# Antibody Fv against the DUF4939 domain-containing protein of Heterobasidion irregulare

Target sequence: MSGQASTFTDTPPTTVQSGRGKVKLPDNYTGDHIESQKFMLQCLLLFTAESDRYKTDQDKISLVLSCMRYGTAGAWVENFLLKSVGVDPPTDLGTWMNFLAKFRLQFRETGKTNKA

Starting Fv, numbered sequentially along each chain: VH: EVQLQQSGAELVRAGSSVKMSCKASGYTFTDSVINWVKQRPGQGLEWIGYIFSGGDQTKYNEKFKGKTTLTVDKSSSTAYMQLRSLTSEDSAVYFCAREVFSLLGSALEYWGQGTTLTVSS VL: DISMTQGTSSLSARLGDRVTISCRASQDISNELNWYQQKPDGTVSLLIYYASNLASGVPSRFSGSGSGTDYSLTISTLEQEDIATYFCQQDYSAVLTFGGGTKLEIK

Folding the sequences together gives this model.
Amino acid sequence: MSGQASTFTDTPPTTVQSGRGKVKLPDNYTGDHIESQKFMLQCLLLFTAESDRYKTDQDKISLVLSCMRYGTAGAWVENFLLKSVGVDPPTDLGTWMNFLAKFRLQFRETGKTNKA
Amino acid sequence: EVQLQQSGAELVRAGSSVKMSCKASGYTFTDSVINWVKQRPGQGLEWIGYIFSGGDQTKYNEKFKGKTTLTVDKSSSTAYMQLRSLTSEDSAVYFCAREVFSLLGSALEYWGQGTTLTVSS
Amino acid sequence: DISMTQGTSSLSARLGDRVTISCRASQDISNELNWYQQKPDGTVSLLIYYASNLASGVPSRFSGSGSGTDYSLTISTLEQEDIATYFCQQDYSAVLTFGGGTKLEIK
Repeated sequence: MSGQASTFTDTPPTTVQSGRGKVKLPDNYTGDHIESQKFMLQCLLLFTAESDRYKTDQDKISLVLSCMRYGTAGAWVENFLLKSVGVDPPTDLGTWMNFLAKFRLQFRETGKTNKA
Repeated sequence: EVQLQQSGAELVRAGSSVKMSCKASGYTFTDSVINWVKQRPGQGLEWIGYIFSGGDQTKYNEKFKGKTTLTVDKSSSTAYMQLRSLTSEDSAVYFCAREVFSLLGSALEYWGQGTTLTVSS
Repeated sequence: DISMTQGTSSLSARLGDRVTISCRASQDISNELNWYQQKPDGTVSLLIYYASNLASGVPSRFSGSGSGTDYSLTISTLEQEDIATYFCQQDYSAVLTFGGGTKLEIK
């Protein structure tokens, strides 16, 4: 049994748009530590609004990776996917919890060393 | 049920080293980020650092760099913290805690019971 | 590092009182603020995450609020088991920091 015993859940912000149109896809994320929370908030809004499309861990991970095409984020995604594709059978991206840890550790504000 | 069981109290001499353990159960260890926290008697909580067992990544509070080494043993689902060159300032309770991540942040959701370290001269 | 200030180190209140504990960050931390309870026996547990979400199993008399630099933990109706020290903590930075703690006592 491999279940994660976590009770920690995300709550969308109270300003979530209530319209009947589709929620826009997240803006492309390039790896700026300051912008990572905005990017993940856009992902949360999408997953909340379109929960039928984003049911599985693989669905969620794939969506996030698809929005990280350039810059430091793009390089990180390339390395992440090369580890997955080089294995037979390919395509197990892992759990959402593991992915969130990897993402947050990579792109969380690091403090003093963020000078360009 | 997630549990973090820490090793027993330590009484050690100044100048020596100590290694304490944090054994995890009830979750997939390689998905975990284990943080270590120091609390001196009557004082608040001070973050030491973390280790990500799945990615072999560590980060240390600068104050504890050189003092502390964090490691894991994946086969036993155990995280370790070594403290070196012990002084009386190192006498404290040391907690391990599992960090849980979400889209918007994280928290230390599961805590061990703490290990009391007493450094004698 | 982001410093976290709890302006009151000790607070006395009566059973049934409404109690509010405050926490201030040295910069905007975008609601990445958690609250922990440390019982007298030393046991630490998570109460609130992301400023206002109750952790599993936490009684509904606990609530969190605030934004930006200023955050609060409220106990709507103080009970005997709430005698503890309360710490805020930010996870906005990879360098995690805690407030100094607020010890809550029954008078």

All structures and binding effects here are computed predictions, not experimental findings.

## CDR-L3, CDR-H1 and the VL framework

The first mutant is VL A94->I, where the alanine grazes target R108 and E109. In predicted binding, it is presumably on par with the starting design, which remains the reference. Isoleucine rests against target L105, R108 and T110, but the extra contact brings no clear gain.

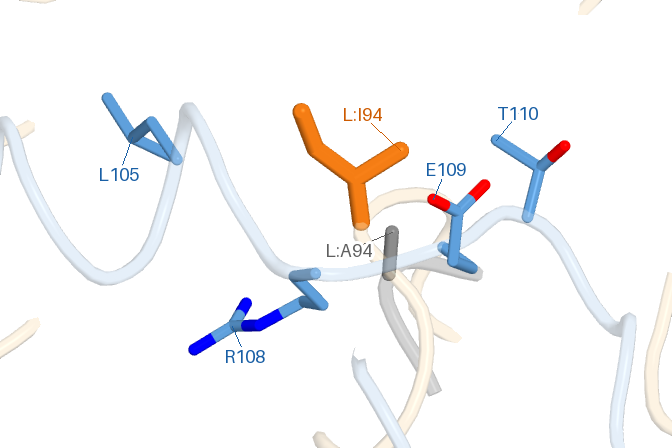
VL A94->I beside target L105 and R108 to T110, with the old side chain gray, the new one orange and target residues blue. Here and below, any dashes link polar atoms that lie close in one sampled model; the text goes by what most predictions agree on, which may be fewer bonds.

In VH D31->N/VL Y49->R/VL D91->E, VH D31 starts out hydrogen-bonded to target T95 and against N98. VL Y49 lies on target F8 and bonds to the T9 backbone, while VL D91 brushes R104 and R108. These mutations may render the binder less potent than the reference, the model predicts. The glutamate forms a salt bridge to target R108, but the other two positions lose their hold. The pose shifts and CDR-H3 loses contacts with target F8 and D10, probably outweighing the bridge.

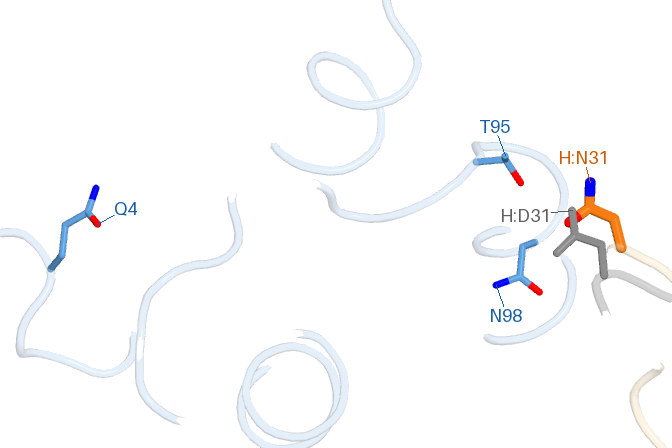
VH D31->N with target T95 and N98.

VH D31->R/VH F101->P replaces the same aspartate and a ring nestled among target L100, A101, R104 and L105. Its predicted binding falls far short of the reference. No reliable pose emerges. Proline could both remove hydrophobic packing and distort CDR-H3, though the arginine may share the blame.

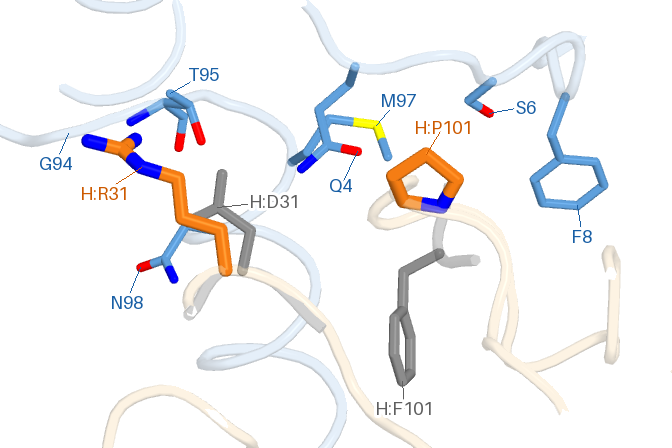
VH D31->R/VH F101->P laid onto the earlier pose, with target residues including F8, T95, M97 and N98.

VL Y49->I/VL A94->D changes the tyrosine on target F8 and the alanine near E109. In the predictions, it looks like a wash. Isoleucine makes no lasting contact, and the shifted pose again loses CDR-H3 contacts with target F8 and D10. The aspartate pairs backbone to backbone with target E109 and touches T110, which may compensate.

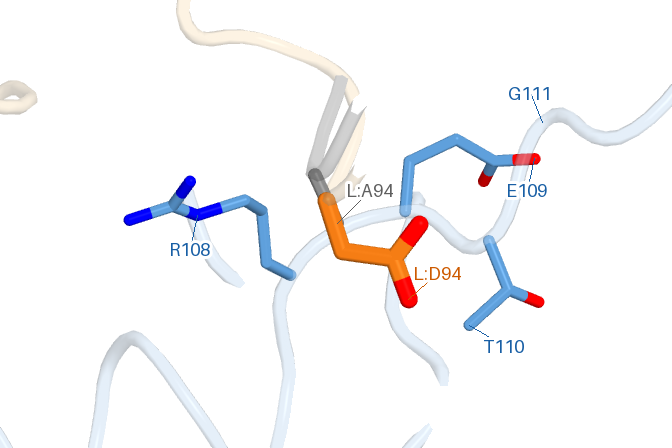
VL A94->D with target R108 to G111.

VH E99->Q/VL Y49->M alters that tyrosine and the glutamate that forms a salt bridge with target R108. The modelled mutant engages the target less strongly than the reference. Neutral glutamine only skims target R108, methionine finds no stable partner, and the pose moves. VL D91 picks up the bridge, apparently without making good the losses.

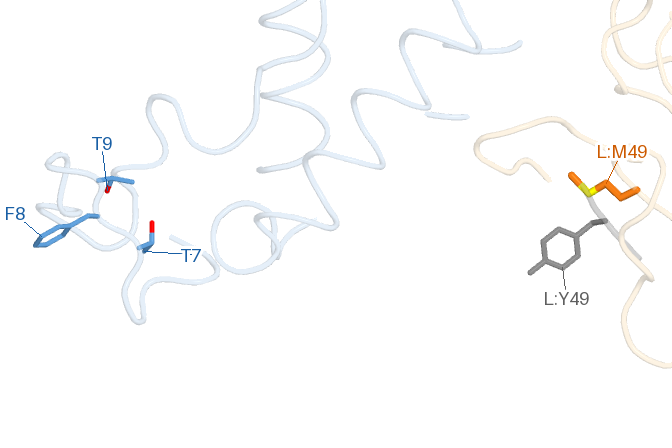
VL Y49->M with target T7, F8 and T9.

## CDR-H3 and the neighbouring VH loops

VH G105->S adds a side chain where glycine only brushes target F8 and R104. Its predicted binding is superior, and it becomes the reference. Serine meets target F8, hydrogen-bonds to D10 and bonds through its backbone to R104. VH L103 now also reaches target C43 and F47, so the serine may help seat the loop's tip.

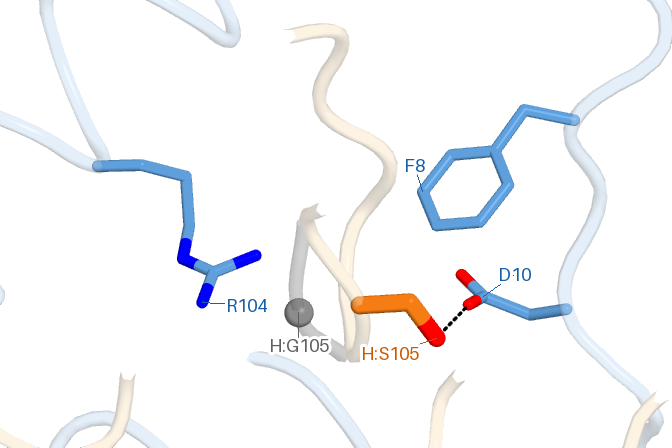
VH G105->S with target F8, D10 and R104.

VH D31->H replaces the aspartate, which now bonds to target T95 and leans on M97. This is predicted to leave the binder far less potent than the reference. The model finds no dependable pose. A small, acidic hydrogen-bond acceptor probably suits this spot better than a ring.

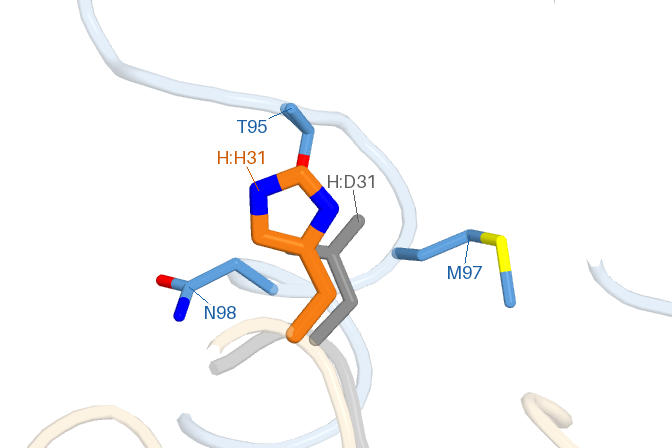
VH D31->H laid onto the earlier pose, with target T95, M97 and N98.

VH F52->W enlarges a ring that sits on target A101, K102 and L105. Its computed binding underperforms the reference by a wide margin. Tryptophan keeps those contacts and adds target N98, yet VH L103 loses target F47 and VH S105 loses D10. The bulkier ring may unseat CDR-H3 from a distance.

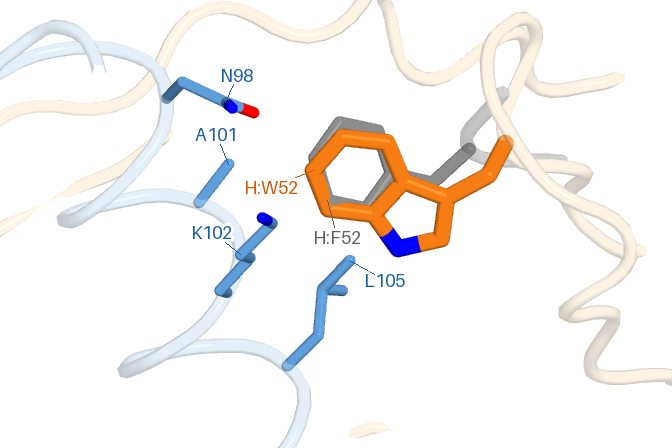
VH F52->W with target N98, A101, K102 and L105.

## The target's N-terminal loop

In VL S30->Y/VL Y49->L/VL S56->L, the original residues respectively make a backbone bond to target Q37, cover F8 and touch T7. The mutant looks like a step backward in the model. The new tyrosine reaches target I34, but both leucines barely meet the N-terminal loop. CDR-H3 also loses contacts with target F8 and D10, so a looser hold on that loop is a plausible cause.

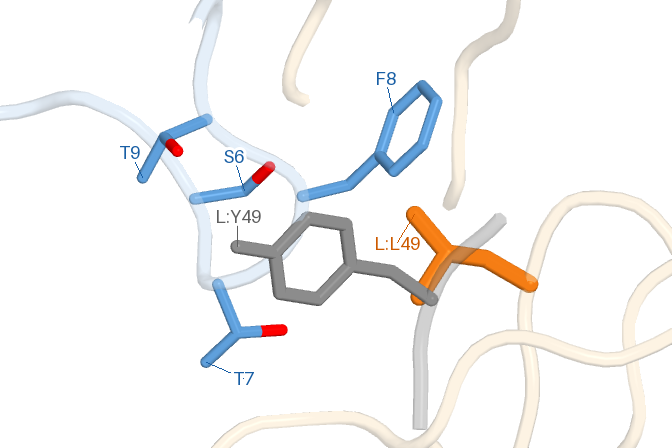
VL Y49->L with target S6 to T9.

VH Y27->V/VL Y49->W changes a tyrosine with no lasting target contact and the one on target F8. The mutant is expected to engage the target less strongly than the reference. Neither new residue holds a contact, and VH V100 comes off target F8. Aromatic character alone seems insufficient at VL 49, although the VH mutation could contribute.

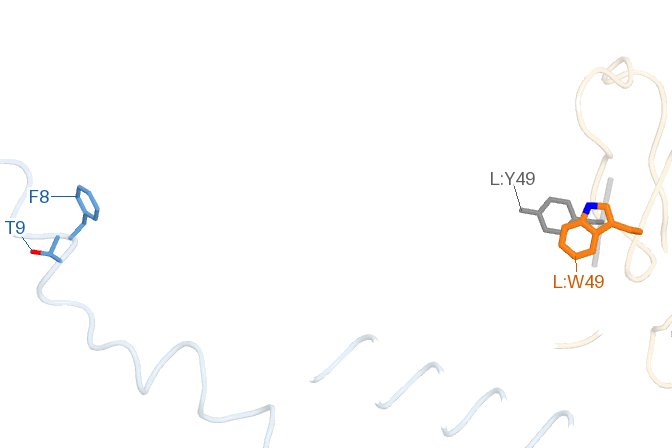
VL Y49->W with target F8 and T9.

## The hydrophobic patch and its rim

VH Y27->I/VH L104->W/VL S93->N combines that non-contacting tyrosine, a leucine lodged against target D10, M40, L41 and L44, and a serine grazing R108. Predicted binding is far inferior to the reference. No trustworthy pose is found. Tryptophan may be too large for the leucine's site, but its effect is not isolated.

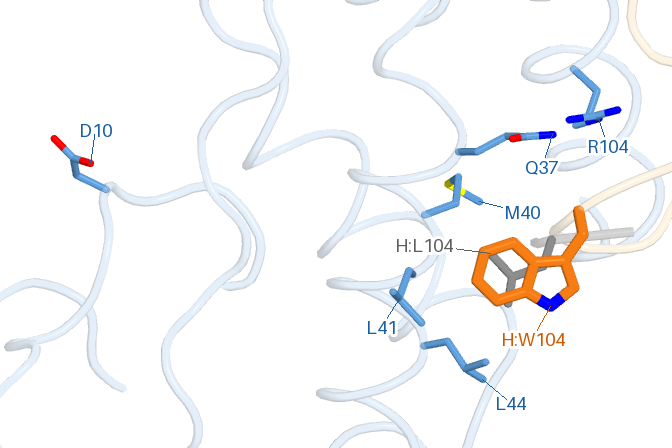
VH L104->W with target D10, Q37, M40, L41, L44 and R104.

Next is VH L103->M/VH E109->D/VL A94->D. The leucine occupies a patch formed by target M40, C43, L44, F47, W96 and L100. The glutamate bonds to target S6 and T7 and touches F8, and the alanine touches target E109. The model suggests these mutations make the binder more potent, and they all enter the reference.

Methionine covers the same patch, perhaps fitting it better through its flexibility. VL D94 pairs with the target E109 backbone and meets T110, and VL D91 gains a salt bridge to target R104. These gains apparently outweigh the lost contacts of VH 109 and the lost bond from VH S105 to target D10.

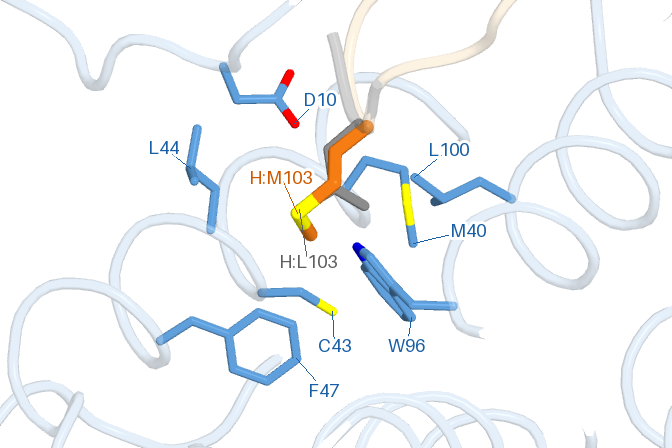
VH L103->M with target M40, C43, L44, F47, W96 and L100.

VH G54->D replaces a glycine whose backbone bonds to target N98. Its predicted binding parallels the reference, which is kept. Aspartate bonds to target N98 and forms a salt bridge with K102, as does VH D56. The bridge from VL D91 to target R104 disappears, possibly cancelling the gain.

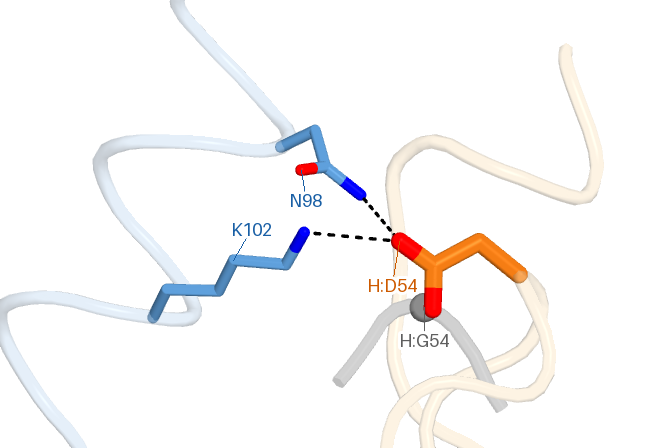
VH G54->D with target N98 and K102.

VH S102->T adds a methyl group to a residue only just touching target L100 and R104. Computationally, this looks like a wash and is not kept. Threonine makes the same faint contacts, so the methyl seems to find little to do.

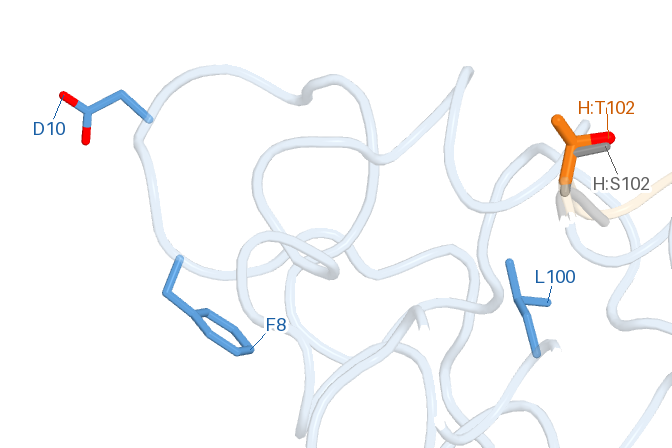
VH S102->T with target F8, D10 and L100.

In VL N53->R/VL Y92->R, the asparagine has no regular partner, while the tyrosine lies against target E109 and bonds to it through side chain and backbone. The mutant is predicted to engage the target more strongly and becomes the reference. VL R53 hydrogen-bonds to target T11 and the backbone of T11 and P12. VL R92 keeps the backbone pairing with target E109, adds a salt bridge to it and reaches the I34 backbone. Long, positive donors seem to suit these acceptors, though neither arginine is tested alone.

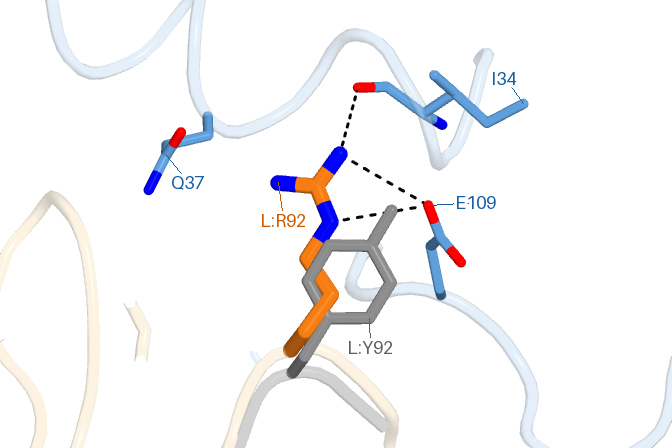
VL Y92->R with target I34, Q37 and E109.

VH M103->L restores leucine where methionine fills the hydrophobic patch and touches target D10, bonding to it through the backbone. Predicted binding is inferior to the reference. Leucine contacts the same patch but loses target D10, and VH L104 lets go of target Q37. This lone change supports a contribution from methionine, whose unbranched chain may let the loop sit better.

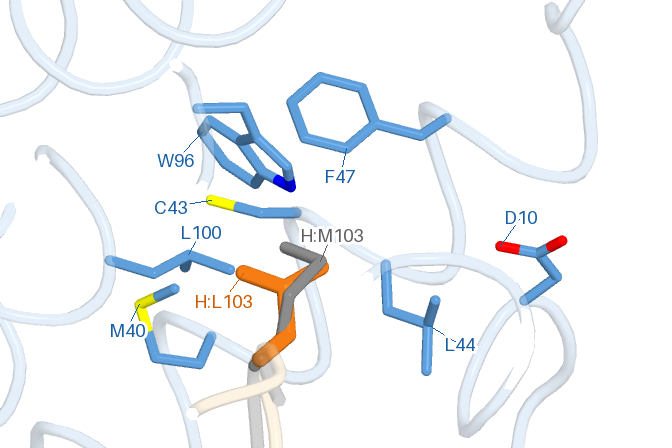
VH M103->L with target D10, M40, C43, L44, F47, W96 and L100.

VH G54->A changes the glycine bonded to target N98. The model suggests it leaves the binder as potent as the reference, which stands. Alanine loses that bond while VH V33 gains contact with target L105, so the bond appears dispensable.

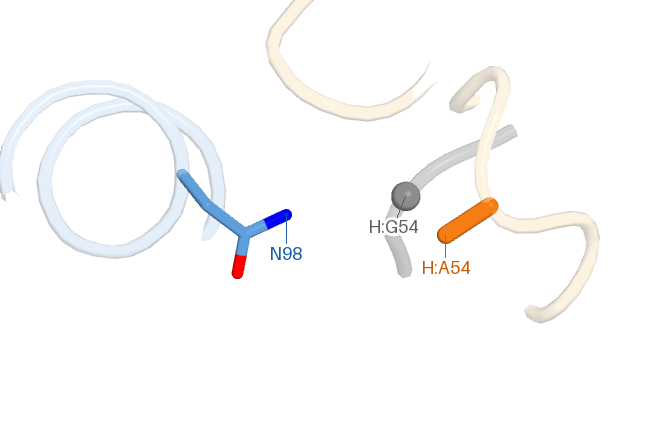
VH G54->A with target N98.

## What the target favors

The best design carries VH L103->M/VH G105->S/VH E109->D/VL N53->R/VL Y92->R/VL A94->D. It has a confidently modelled interface and is predicted to bind far better than the starting Fv.

Final sequence: VH: EVQLQQSGAELVRAGSSVKMSCKASGYTFTDSVINWVKQRPGQGLEWIGYIFSGGDQTKYNEKFKGKTTLTVDKSSSTAYMQLRSLTSEDSAVYFCAREVFSMLSSALDYWGQGTTLTVSS VL: DISMTQGTSSLSARLGDRVTISCRASQDISNELNWYQQKPDGTVSLLIYYASRLASGVPSRFSGSGSGTDYSLTISTLEQEDIATYFCQQDRSDVLTFGGGTKLEIK

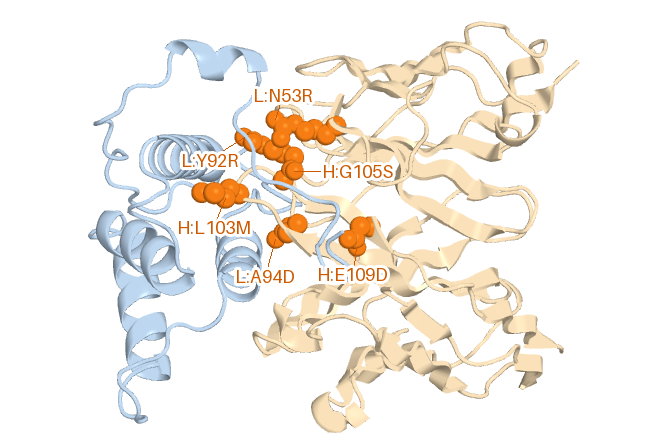
The final complex, with the target pale blue, the binder pale orange and side chains that differ from the start as orange spheres.

The predictions favor a hydrophobic CDR-H3 tip: methionine at VH 103 in the patch around target L44, F47 and W96, with VH L104 beside it and serine rather than glycine at VH 105. Phenylalanines at VH 52 and 101 cover the target helix around A101 and L105.

Around this core, they favor matched polar partners: VH D31 at target T95, VH E99 at R108, and VL E32 and D91 at R104. The VL arginines at 53 and 92, favored as a pair, reach target T11 and E109. Tyrosine looks the safest choice at VL 49, since every mutant replacing it also loses CDR-H3 contacts with target F8 and D10.

The predictions argue against histidine at VH 31 and tryptophan at VH 52. Arginine at VH 31, proline at VH 101 and tryptophan at VH 104 are suspect, though seen only in combinations. VH 54, VH 102 and VL 94 tolerate the substitutions tried, but added contacts there do not by themselves improve predicted binding.